# Fitting a nanobody to a CRP-like transcriptional regulator

A surface that mixes oily side chains, charged groups and exposed backbone poses a chemical problem: burying hydrocarbon pays, but stripping water from a polar group costs energy unless it finds a new partner. The target here, a CRP-like cAMP-activated global transcriptional regulator from Desulfovibrionaceae, presents such a surface across strands, loops and helices. The binder is a 124-residue nanobody. Nothing here comes from an assay; structures and binding effects alike are computed.

Target sequence: MKSSYNQLAKELLDAYARRSQQTMAQITETTVPSGTLIINQEELLESVFIVLHGSMKIHLNTTKGTEYLVAIIGPGELIGEVEALTEDLATCSVTAMTESRVAKISQYAYRCWLKDDHEFTQLINRIISKRLQMLTKRSAIRLSYPMEYSVLKLLKMASIQNEPKKFDISKDGIANYLGTSVRSINRILKDLQSKKVLSTSKTIEIISMDNLEKALRAHNE

Starting nanobody: QVQLVESGGGLVQPGGSLRLSCAASGFTLSDYIMNWVRQPPGKGLEWVSGIFWDSDFSVYADSVEGRFTIIRDNDKKMVYLQMTSLKTEDTAVYYCAKDDDRWIWPDGGFFDHEGQGTQVTVSS

The two are predicted to dock like this:
């Protein structure tokens, strides 16, 4: 039961359904078409939203003008609630992926709801805390994968055709080529050894091309 | 123990249809986001589709939108992927994945334990 983040989403929708008449008077429910931009990155937010039905994409426009899809969220999620307290500009853009129904709450009304309803405030605290745990875990794993993936690609290149003047497959050589520390490379090599990809007894030797390819596929590239 | 068993793969011609099945056990299916991910030959994992814990909402990767349908049957503890208008680019091993998060992560979330996958091959 506690392993399900979905329980908090259901609790939020239940809390919304049981909102006081005073709170209800300060909320507008609306249906938005697919493709509607709910929040624009780097703009001042005036509202908090609850997704009642449908889905939204959270995305970033990079400085190079490309769009990066961060996540897809569904019913029982909050949008803009962090900025309502920090008073910062929107970190990401949020766009409806399907026809969606949202509850729109001014930042002022949201802060009043927090002040006036202790159970709602405790629920929001739990939601934000679980989101922080989720994002922290995901961030740590994403940082680990890019370097291991880079090491795997380098080893695959070396195994197909060894171009000696291009790179050195020693621990120091890999670290220099990839712009990282030998300690980071050692950790990755230990992990790959446990996966039966390579051996490090004297030199780095690939012991199974099948396992190397499996490890590459596991990185979803 | 959580167990996900995929089946229903096979060889089909381009333009054909196929229905994949995922038998789930060891957890309450209706409490979790369920996903299909695939691994094309020689490539990494690619997210295909997700369905939120309430079965009235599903999402799809752009490459399969309009051709694939994810279906949840909580009574039978099954998740399905109905595939139509199949293309050679759809050739992959398909995996069913349980997600502990409240969010769908299209850039490749983690498999939530195990499943052997089912092979789909689209070729003339």
């Amino acid at each position: 039961m506690k392993s399900s983040y979905n329980q908090l989403a259901k609790e939020l929708l239940d809390a919304y359904a049981r909102r006081s008449q005073q709170t209800m008077a300060q909320i507008t429910e609306t249906t938005v078409p697919s493709g509607t931009l709910i929040i624009n990155q780097e703009e001042l937010l005036e509202s908090v939203f609850i997704v009642l039905h449908g889905s939204m994409k959270i995305h970033l426009n990079t400085t190079k003008g490309t769009e990066y899809l961060v996540a897809i969220i569904g019913p029982g999620e909050l949008i803009g609630e962090v900025e309502a307290l920090t008073e910062d500009l929107a970190t990401c853009s949020v766009t409806a992926m399907t026809e969606s129904r949202v509850a729109k709450i001014s930042q002022y009304a949201y802060r009043c709801w927090l002040k006036d309803d202790h159970e709602f405030t405790q629920l929001i605290n739990r939601i934000i805390s679980k989101r922080l745990q989720m994002l922290t875990k995901r961030s740590a794993i994403r940082l680990s994968y890019p370097m291991e993936y880079s090491v795997l690609k380098l080893l695959k290149m070396a195994s197909i055709q060894n171009e000696p003047k291009k790179f050195d497959i020693s621990k120091d050589g890999i670290a220099n080529y990839l712009g990282t520390s030998v300690r980071s490379i050692n950790r990755i090599l230990k992990d790959l050894q446990s996966k039966k990809v390579l051996s490090t007894s004297k030199t780095i030797e690939i012991i199974s091309m099948d396992n190397l390819e499996k490890a590459l596929r596991a990185h979803n590239e | 123990q959580v167990q996900l068993v995929e089946s229903g793969g096979g060889l089909v011609q381009p333009g054909g249809s196929l229905r994949l099945s995922c038998a789930a056990s060891g957890f309450t299916l209706s409490d979790y986001i369920m996903n299909w991910v695939r691994q094309p030959p020689g490539k990494g994992l690619e997210w295909v589709s997700g369905i939120f814990w309430d079965s009235d909402f599903s999402v799809y990767a752009d490459s399969v939108e309009g051709r694939f349908t994810i279906i949840r049957d909580n009574d039978k503890k099954m998740v399905y992927l109905q595939m139509t208008s199949l293309k050679t680019e759809d050739t992959a091993v398909y995996y069913c994945a349980k997600d502990d998060d409240r969010w769908i992560w299209p850039d490749g979330g983690f498999f939530d334990h195990e499943g052997q996958g089912t092979q789909v091959t689209v070729s003339s």

Each mutant is made from, and compared with, the best design so far, called the incumbent. The first incumbent is the starting nanobody, which cannot be placed reliably on the target.

## F57T

Q: Does F57T favour or disfavour binding?

A: It is predicted to favour binding greatly. With Phe57 the binder has no dependable pose, whereas Thr57 settles against the target's Gly54, Ser55 and Pro75. A compact side chain plausibly fits beside these loop and strand residues more easily than a bulky ring. F57T is carried forward.

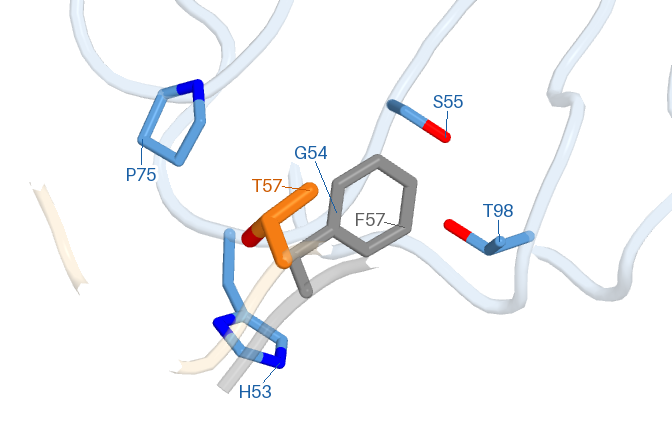
F57T is shown near target Gly54, Ser55 and Pro75, with the old side chain gray, the new one orange and target residues blue. Here and below, any dashes link polar atoms that lie close in one sampled model; only those that persist from model to model count as bonds in the text.

## F52V and D100M

Q: Should I worry that F52V with D100M might wreck binding?

A: Yes, binding is predicted to worsen sharply. In the incumbent, Phe52 lies across target Ile72, Ile73, Gly74 and Pro75, while Asp100 only grazes target Tyr5 and Met134. The mutant has no reliable pose. Losing the ring's broad contact is the likelier cause, though this pair cannot establish that. The incumbent stays.

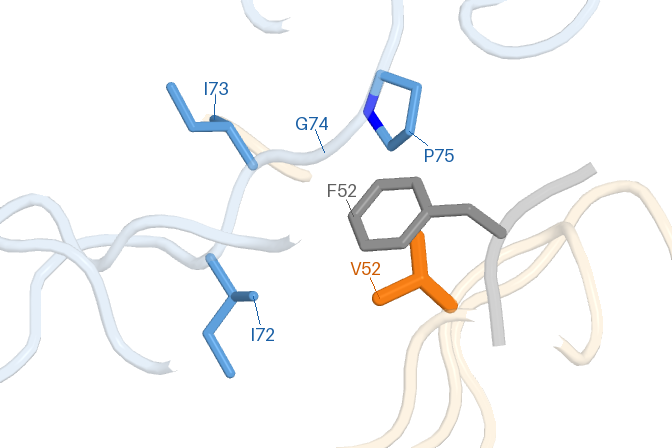
F52V is shown with target Ile72, Ile73, Gly74 and Pro75.

## W105P

Q: Could W105P weaken the interaction?

A: Yes, it is expected to weaken it. Binder Trp105 rests on target Val70, Ala71, Leu135 and Arg138, whereas proline makes no lasting contact. The pose shifts, binder Trp53 loses its hydrogen bond to the target's Pro75 backbone, and binder Trp103 leaves target Ile58 and Ile73. Proline may distort the loop as well as removing a large ring. Trp105 is retained.

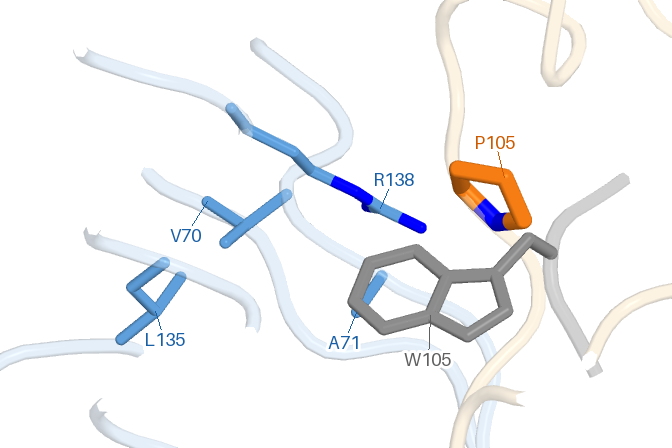
W105P is shown with target Val70, Ala71, Leu135 and Arg138.

## S30Q

Q: Does S30Q help or hinder binding?

A: It is predicted to do neither. Serine and glutamine both merely brush target Lys10, suggesting that this side chain sits at the rim, where extra length buys little. The incumbent keeps Ser30.

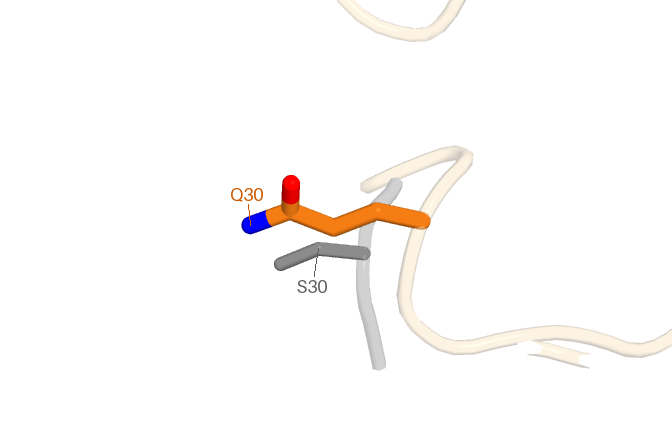
S30Q is shown with no target residue close enough to be drawn.

## D100T and I104L

Q: Is there reason to fear that D100T with I104L spoils binding?

A: Yes, predicted binding is far worse. Binder Asp100 hardly reaches the target, but binder Ile104 both packs against target Ile72 and forms a backbone-to-backbone hydrogen bond with it. The mutant cannot be placed with confidence. Isoleucine branches near the backbone and favours extended conformations, so it may support this pairing better than leucine, although D100T could also contribute. Neither mutation is kept.

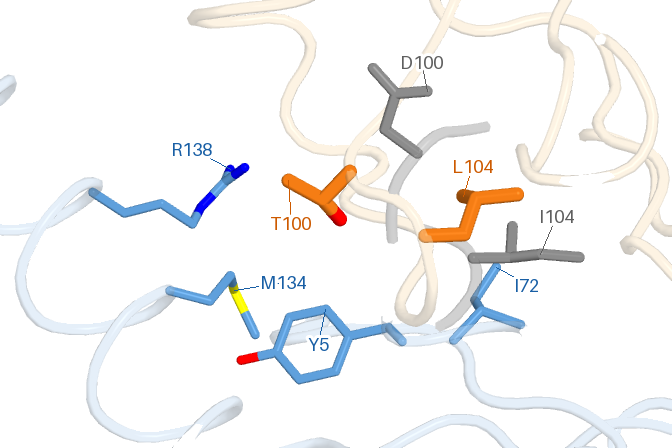
I104L and D100T are shown with target Tyr5, Ile72, Met134 and Arg138.

## D101S and P106S

Q: Could D101S with P106S loosen the complex?

A: Yes, the modelled interaction is much weaker. Binder Asp101 lies against target Met134 and forms a salt bridge with target Arg138, while binder Pro106 contacts target Leu69 and Ile72. With two serines, no dependable pose remains. The lost charge, the lost rigidity and packing of proline, or both could be responsible. The incumbent stands.

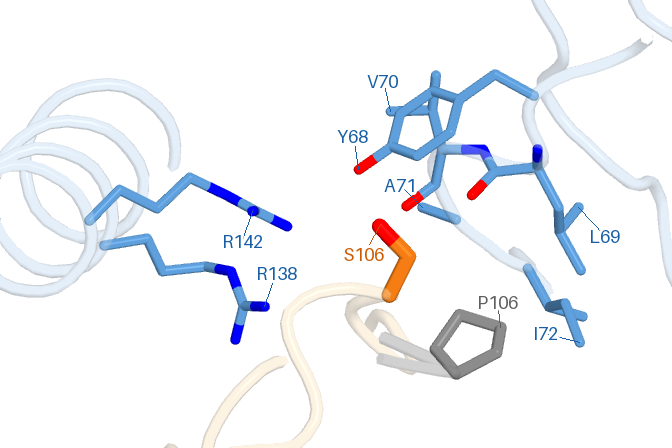
P106S, with the mutant laid onto the incumbent's pose, is shown near target Leu69, Val70 and Ile72.

## F52L

Q: Is F52L favourable or unfavourable for binding?

A: It is predicted to be highly unfavourable. Replacing the ring that covers target Ile72 through Pro75 is enough, alone, to leave the binder without a reliable pose. Leucine is also hydrophobic, so the flat shape and reach of phenylalanine probably matter. Phe52 stays.

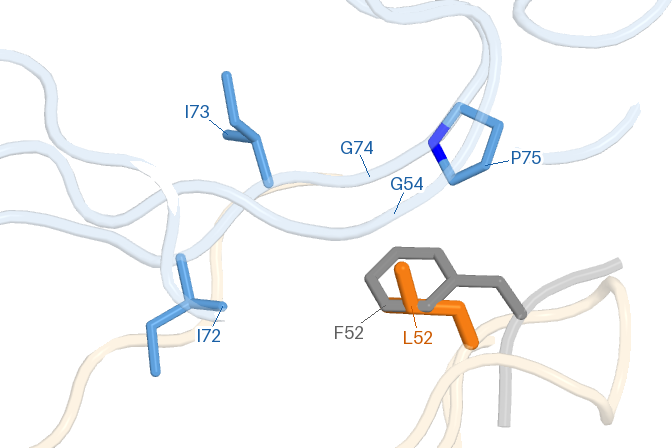
F52L is shown with target Gly54, Ile72, Ile73, Gly74 and Pro75.

## D101R and W103Y

Q: Should I be concerned about D101R with W103Y?

A: Yes, binding is predicted to deteriorate severely, and no convincing pose emerges. D101R puts a positive charge where the binder's aspartate pairs with target Arg138. Binder Trp103 contacts target Ile58, Ala71, Ile73 and Arg131 and hydrogen-bonds to Glu77, an arrangement tyrosine may not reproduce. Repulsion and poorer fit are both plausible but cannot be separated. The incumbent is unchanged.

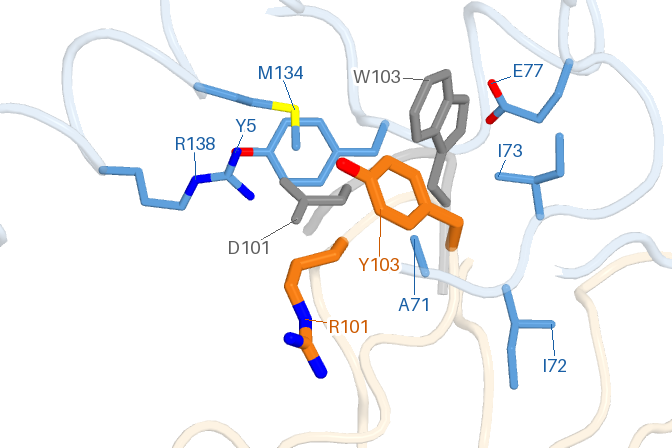
W103Y and D101R are shown with target Ala71, Ile73, Glu77, Met134 and Arg138.

## W53G and W105N

Q: Might W53G with W105N weaken the interaction?

A: Yes, weaker binding is expected. Binder Trp53 spans the target's helical Asn6, Ala9, Lys10 and Leu13, and both touches Pro75 and hydrogen-bonds to its backbone; glycine only grazes target Tyr5. Of binder Trp105's partners, asparagine keeps just Arg138. The pose shifts, bringing binder Tyr32, Ile33 and Phe52 onto target Ser4 or Tyr5 while breaking binder Asp31's bonds to Asn6 and Lys10. The new contacts apparently cannot make up for the losses, and the mutant is dropped.

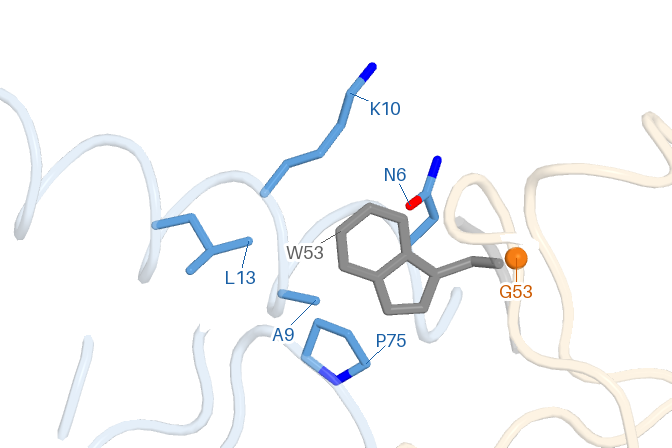
W53G is shown with target Asn6, Ala9, Lys10, Leu13 and Pro75.

## I33V and D100W

Q: Does I33V with D100W favour or disfavour binding?

A: The pair is predicted to favour it. Where binder Asp100 scarcely meets the target, Trp100 lies along the helix bearing target Met134, Lys137, Arg138 and Ile141. Binder Asp99 also gains a salt bridge with Arg138, while I33V removes a faint contact with target Asn6. An indole ring suits hydrophobic residues and the hydrocarbon stems of lysine and arginine, so D100W is the likelier contributor, though it is not tested alone. Both mutations enter the incumbent.

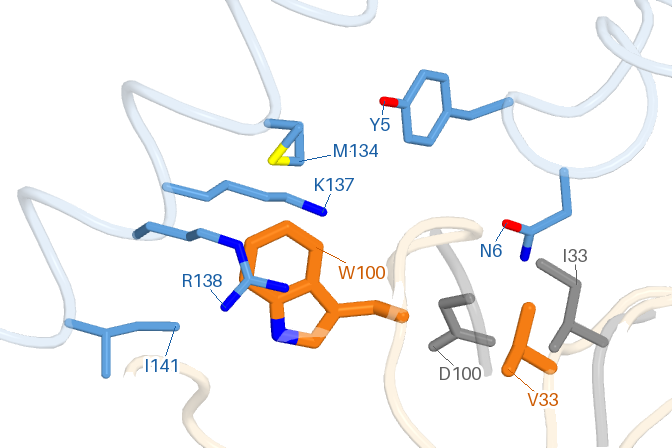
D100W and I33V are shown with target Asn6, Met134, Lys137, Arg138 and Ile141.

## P106T and G109A

Q: Should I worry that P106T with G109A might damage binding?

A: Yes, binding is predicted to worsen. Binder Thr106 keeps proline's contacts with target Leu69 and Ile72. Binder Gly109 skims target Arg138, whereas alanine skims Ile141, Arg142 and Tyr145. Elsewhere, binder Phe110 gains packing on Arg138 as binder Asp101 loses it, and binder Ile104 stops packing against Ile72. Altered loop geometry may be the cause, but the contacts give no clear explanation. Neither mutation is adopted.

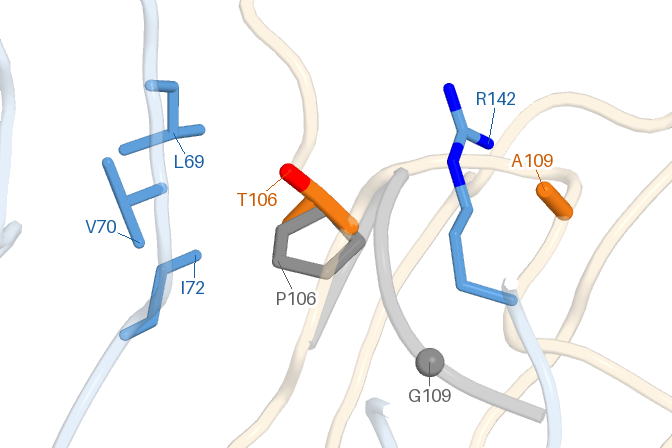
P106T and G109A, with the old binder laid onto the new pose, are shown near target Leu69, Ile72 and Arg142.

## T57V and W100D

Q: Could T57V with W100D weaken the binder's hold?

A: Yes, the computed interaction is weaker. Binder Val57 keeps threonine's contacts with target Gly54 and Pro75 and adds His53, but Asp100 retains none of tryptophan's packing along the target helix. The pose shifts, with binder Trp103 reaching Met134 and binder Asp101 losing its packing on Arg138. This supports a role for Trp100 without clearing valine of blame. The incumbent remains.

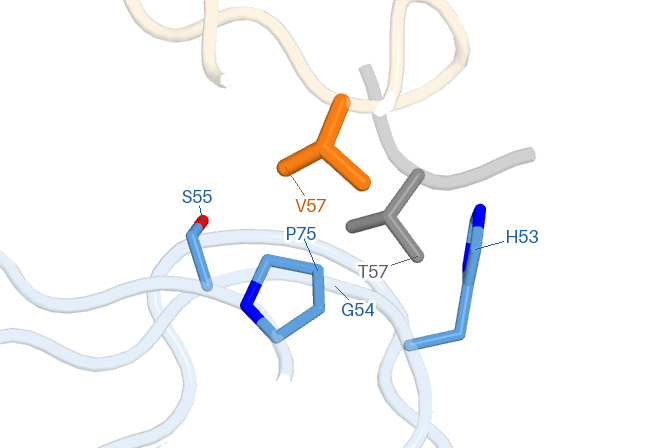
T57V is shown with target His53, Gly54, Ser55 and Pro75.

## W103Q

Q: Does W103Q work for or against binding?

A: It is predicted to work against it. Binder Trp103 sits among target Ile58, Ala71, Ile73 and Arg131, with a hydrogen bond to Glu77. Glutamine keeps only Ile73 and, although it can donate hydrogen bonds, misses Glu77. This spot seems to suit a broad nonpolar surface carrying a well-placed donor. Trp103 is kept.

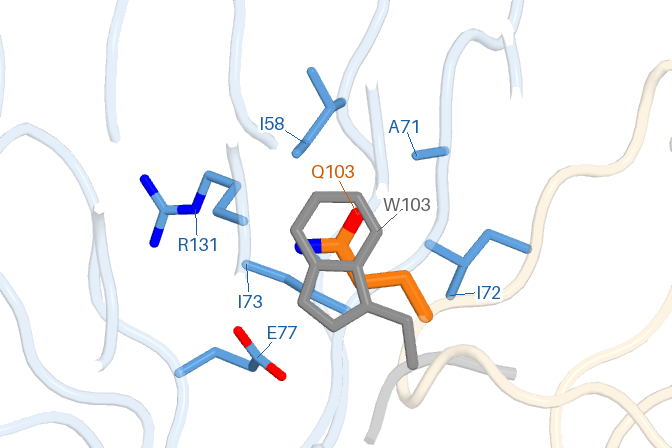
W103Q is shown with target Ile58, Ala71, Ile73, Glu77 and Arg131.

## W100D and D107L

Q: Is W100D with D107L cause for concern?

A: Yes, predicted binding falls steeply. Binder Asp100 again gives up the packing on target Met134, Lys137, Arg138 and Ile141. Binder Asp107 has no persistent contact, and leucine only brushes target Arg138, Ile141 and Arg142. As the pose shifts, binder Ser30 gains a backbone hydrogen bond to Lys10, but binder Trp47 and Phe52 leave Ile72, and binder Trp53 loses its bond to Pro75. The drop exceeds that of T57V with W100D, hinting that D107L adds a cost. Both mutations are discarded.

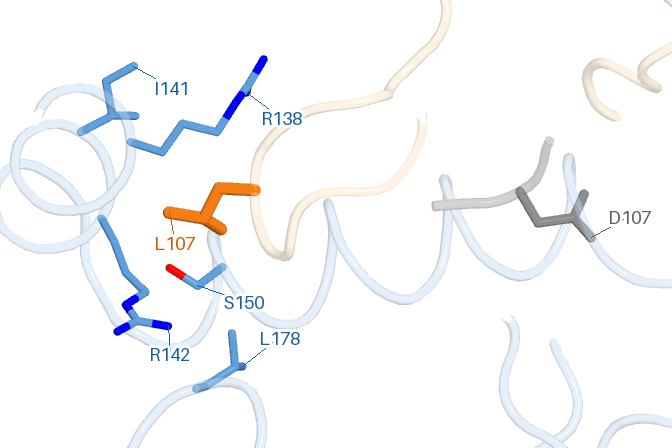
D107L, with the old binder laid onto the new pose, is shown near target Arg138, Ile141 and Arg142.

## Y32S and R102G

Q: Could Y32S with R102G weaken the interaction?

A: That is unlikely; the pair is predicted to strengthen it. Binder position 32 grazes target Asn6 either way. Binder Arg102 contacts target Tyr5 and Asn6 and forms a salt bridge with Glu77, but also lies near the target's positive Arg131; glycine only skims Tyr5 and Asn6. Binder Phe110 gains packing on Arg138, while the binder loses Asp99's salt bridge and Asp101's packing there, plus Trp53's hydrogen bond. Relief of charge repulsion or loop strain may outweigh these losses, though neither mutation is isolated. Both are carried forward.

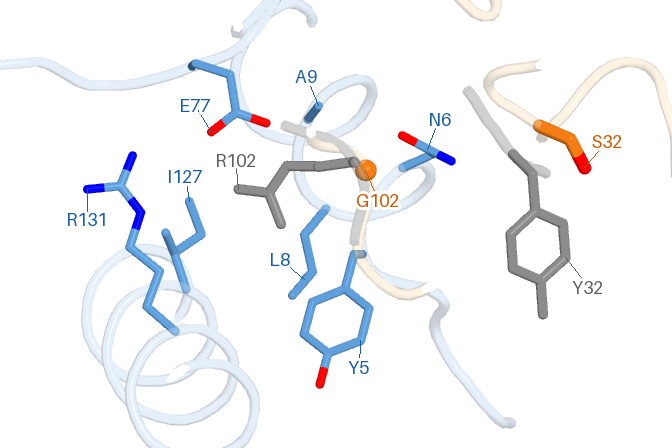
R102G and Y32S are shown with target Tyr5, Asn6, Glu77 and Arg131.

## W53G and W105I

Q: Does W53G with W105I favour or disfavour binding?

A: It is predicted to disfavour binding strongly. Binder Gly53 loses all of tryptophan's contacts with target Asn6, Ala9, Lys10, Leu13 and Pro75. Binder Ile105 keeps target Arg138 but loses Val70 and Ala71, and binder Thr57 comes off Ser55. The missing aromatic surface probably explains the decline, although each mutation's share is unknown. The incumbent holds.

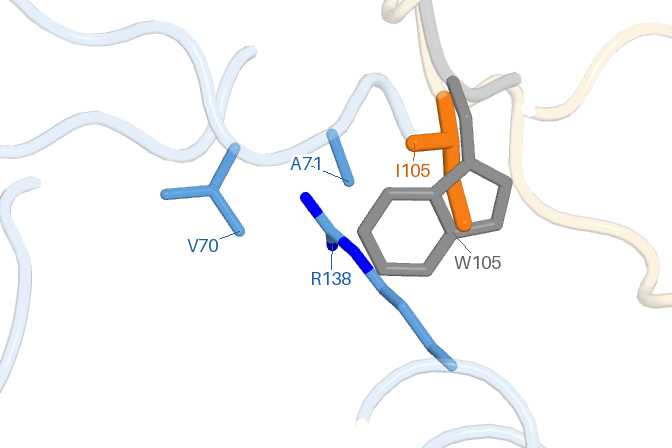
W105I, with the old binder laid onto the new pose, is shown near target Val70, Ala71 and Arg138.

## The resulting nanobody

The best design overall is the Y32S and R102G mutant, which also carries F57T, I33V and D100W. It has a confidently modelled interface and is predicted to bind far better than the start.

Final sequence: QVQLVESGGGLVQPGGSLRLSCAASGFTLSDSVMNWVRQPPGKGLEWVSGIFWDSDTSVYADSVEGRFTIIRDNDKKMVYLQMTSLKTEDTAVYYCAKDWDGWIWPDGGFFDHEGQGTQVTVSS

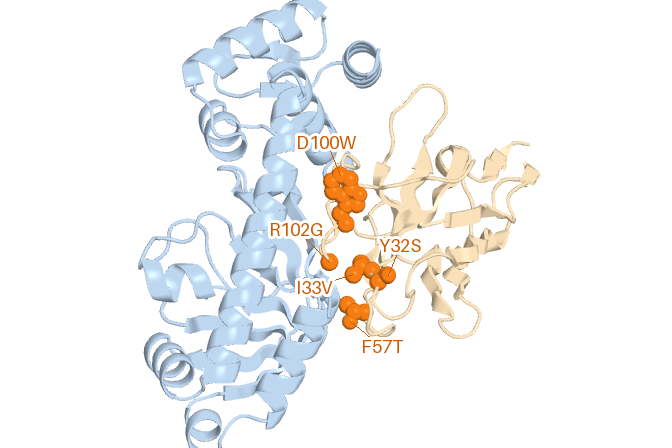
The whole final complex is shown with the target pale blue, the binder pale orange and side chains that differ from the start as orange spheres.

## What this target wants from a binder

The predictions favour aromatic side chains around the target's strand and loop from Leu69 to Pro75. Single mutations support binder Phe52 over Ile72 through Pro75, Trp103 between the strands and Arg131 with its bond to Glu77, and Trp105 against Val70, Ala71 and Arg138. Paired mutations suggest keeping binder Trp53 on the helix bearing Lys10, Trp100 against Ile141, Ile104 paired with the Ile72 backbone, Pro106 beside Leu69, and Asp101 by Met134.

Small residues are favoured elsewhere in the binder: threonine at 57 and, less certainly, glycine at 102. Acidic side chains complement the target's positive charges, with binder Asp31 meeting Lys10 and binder Asp107 meeting Arg138 in the final model. Binder position 30 accepts serine or glutamine.

The predictions argue against phenylalanine at binder position 57, proline at 105, and trading the interface's aromatic rings for smaller side chains, even hydrophobic ones. More tentatively, they discourage positive charge near the target's Arg131 or Arg138.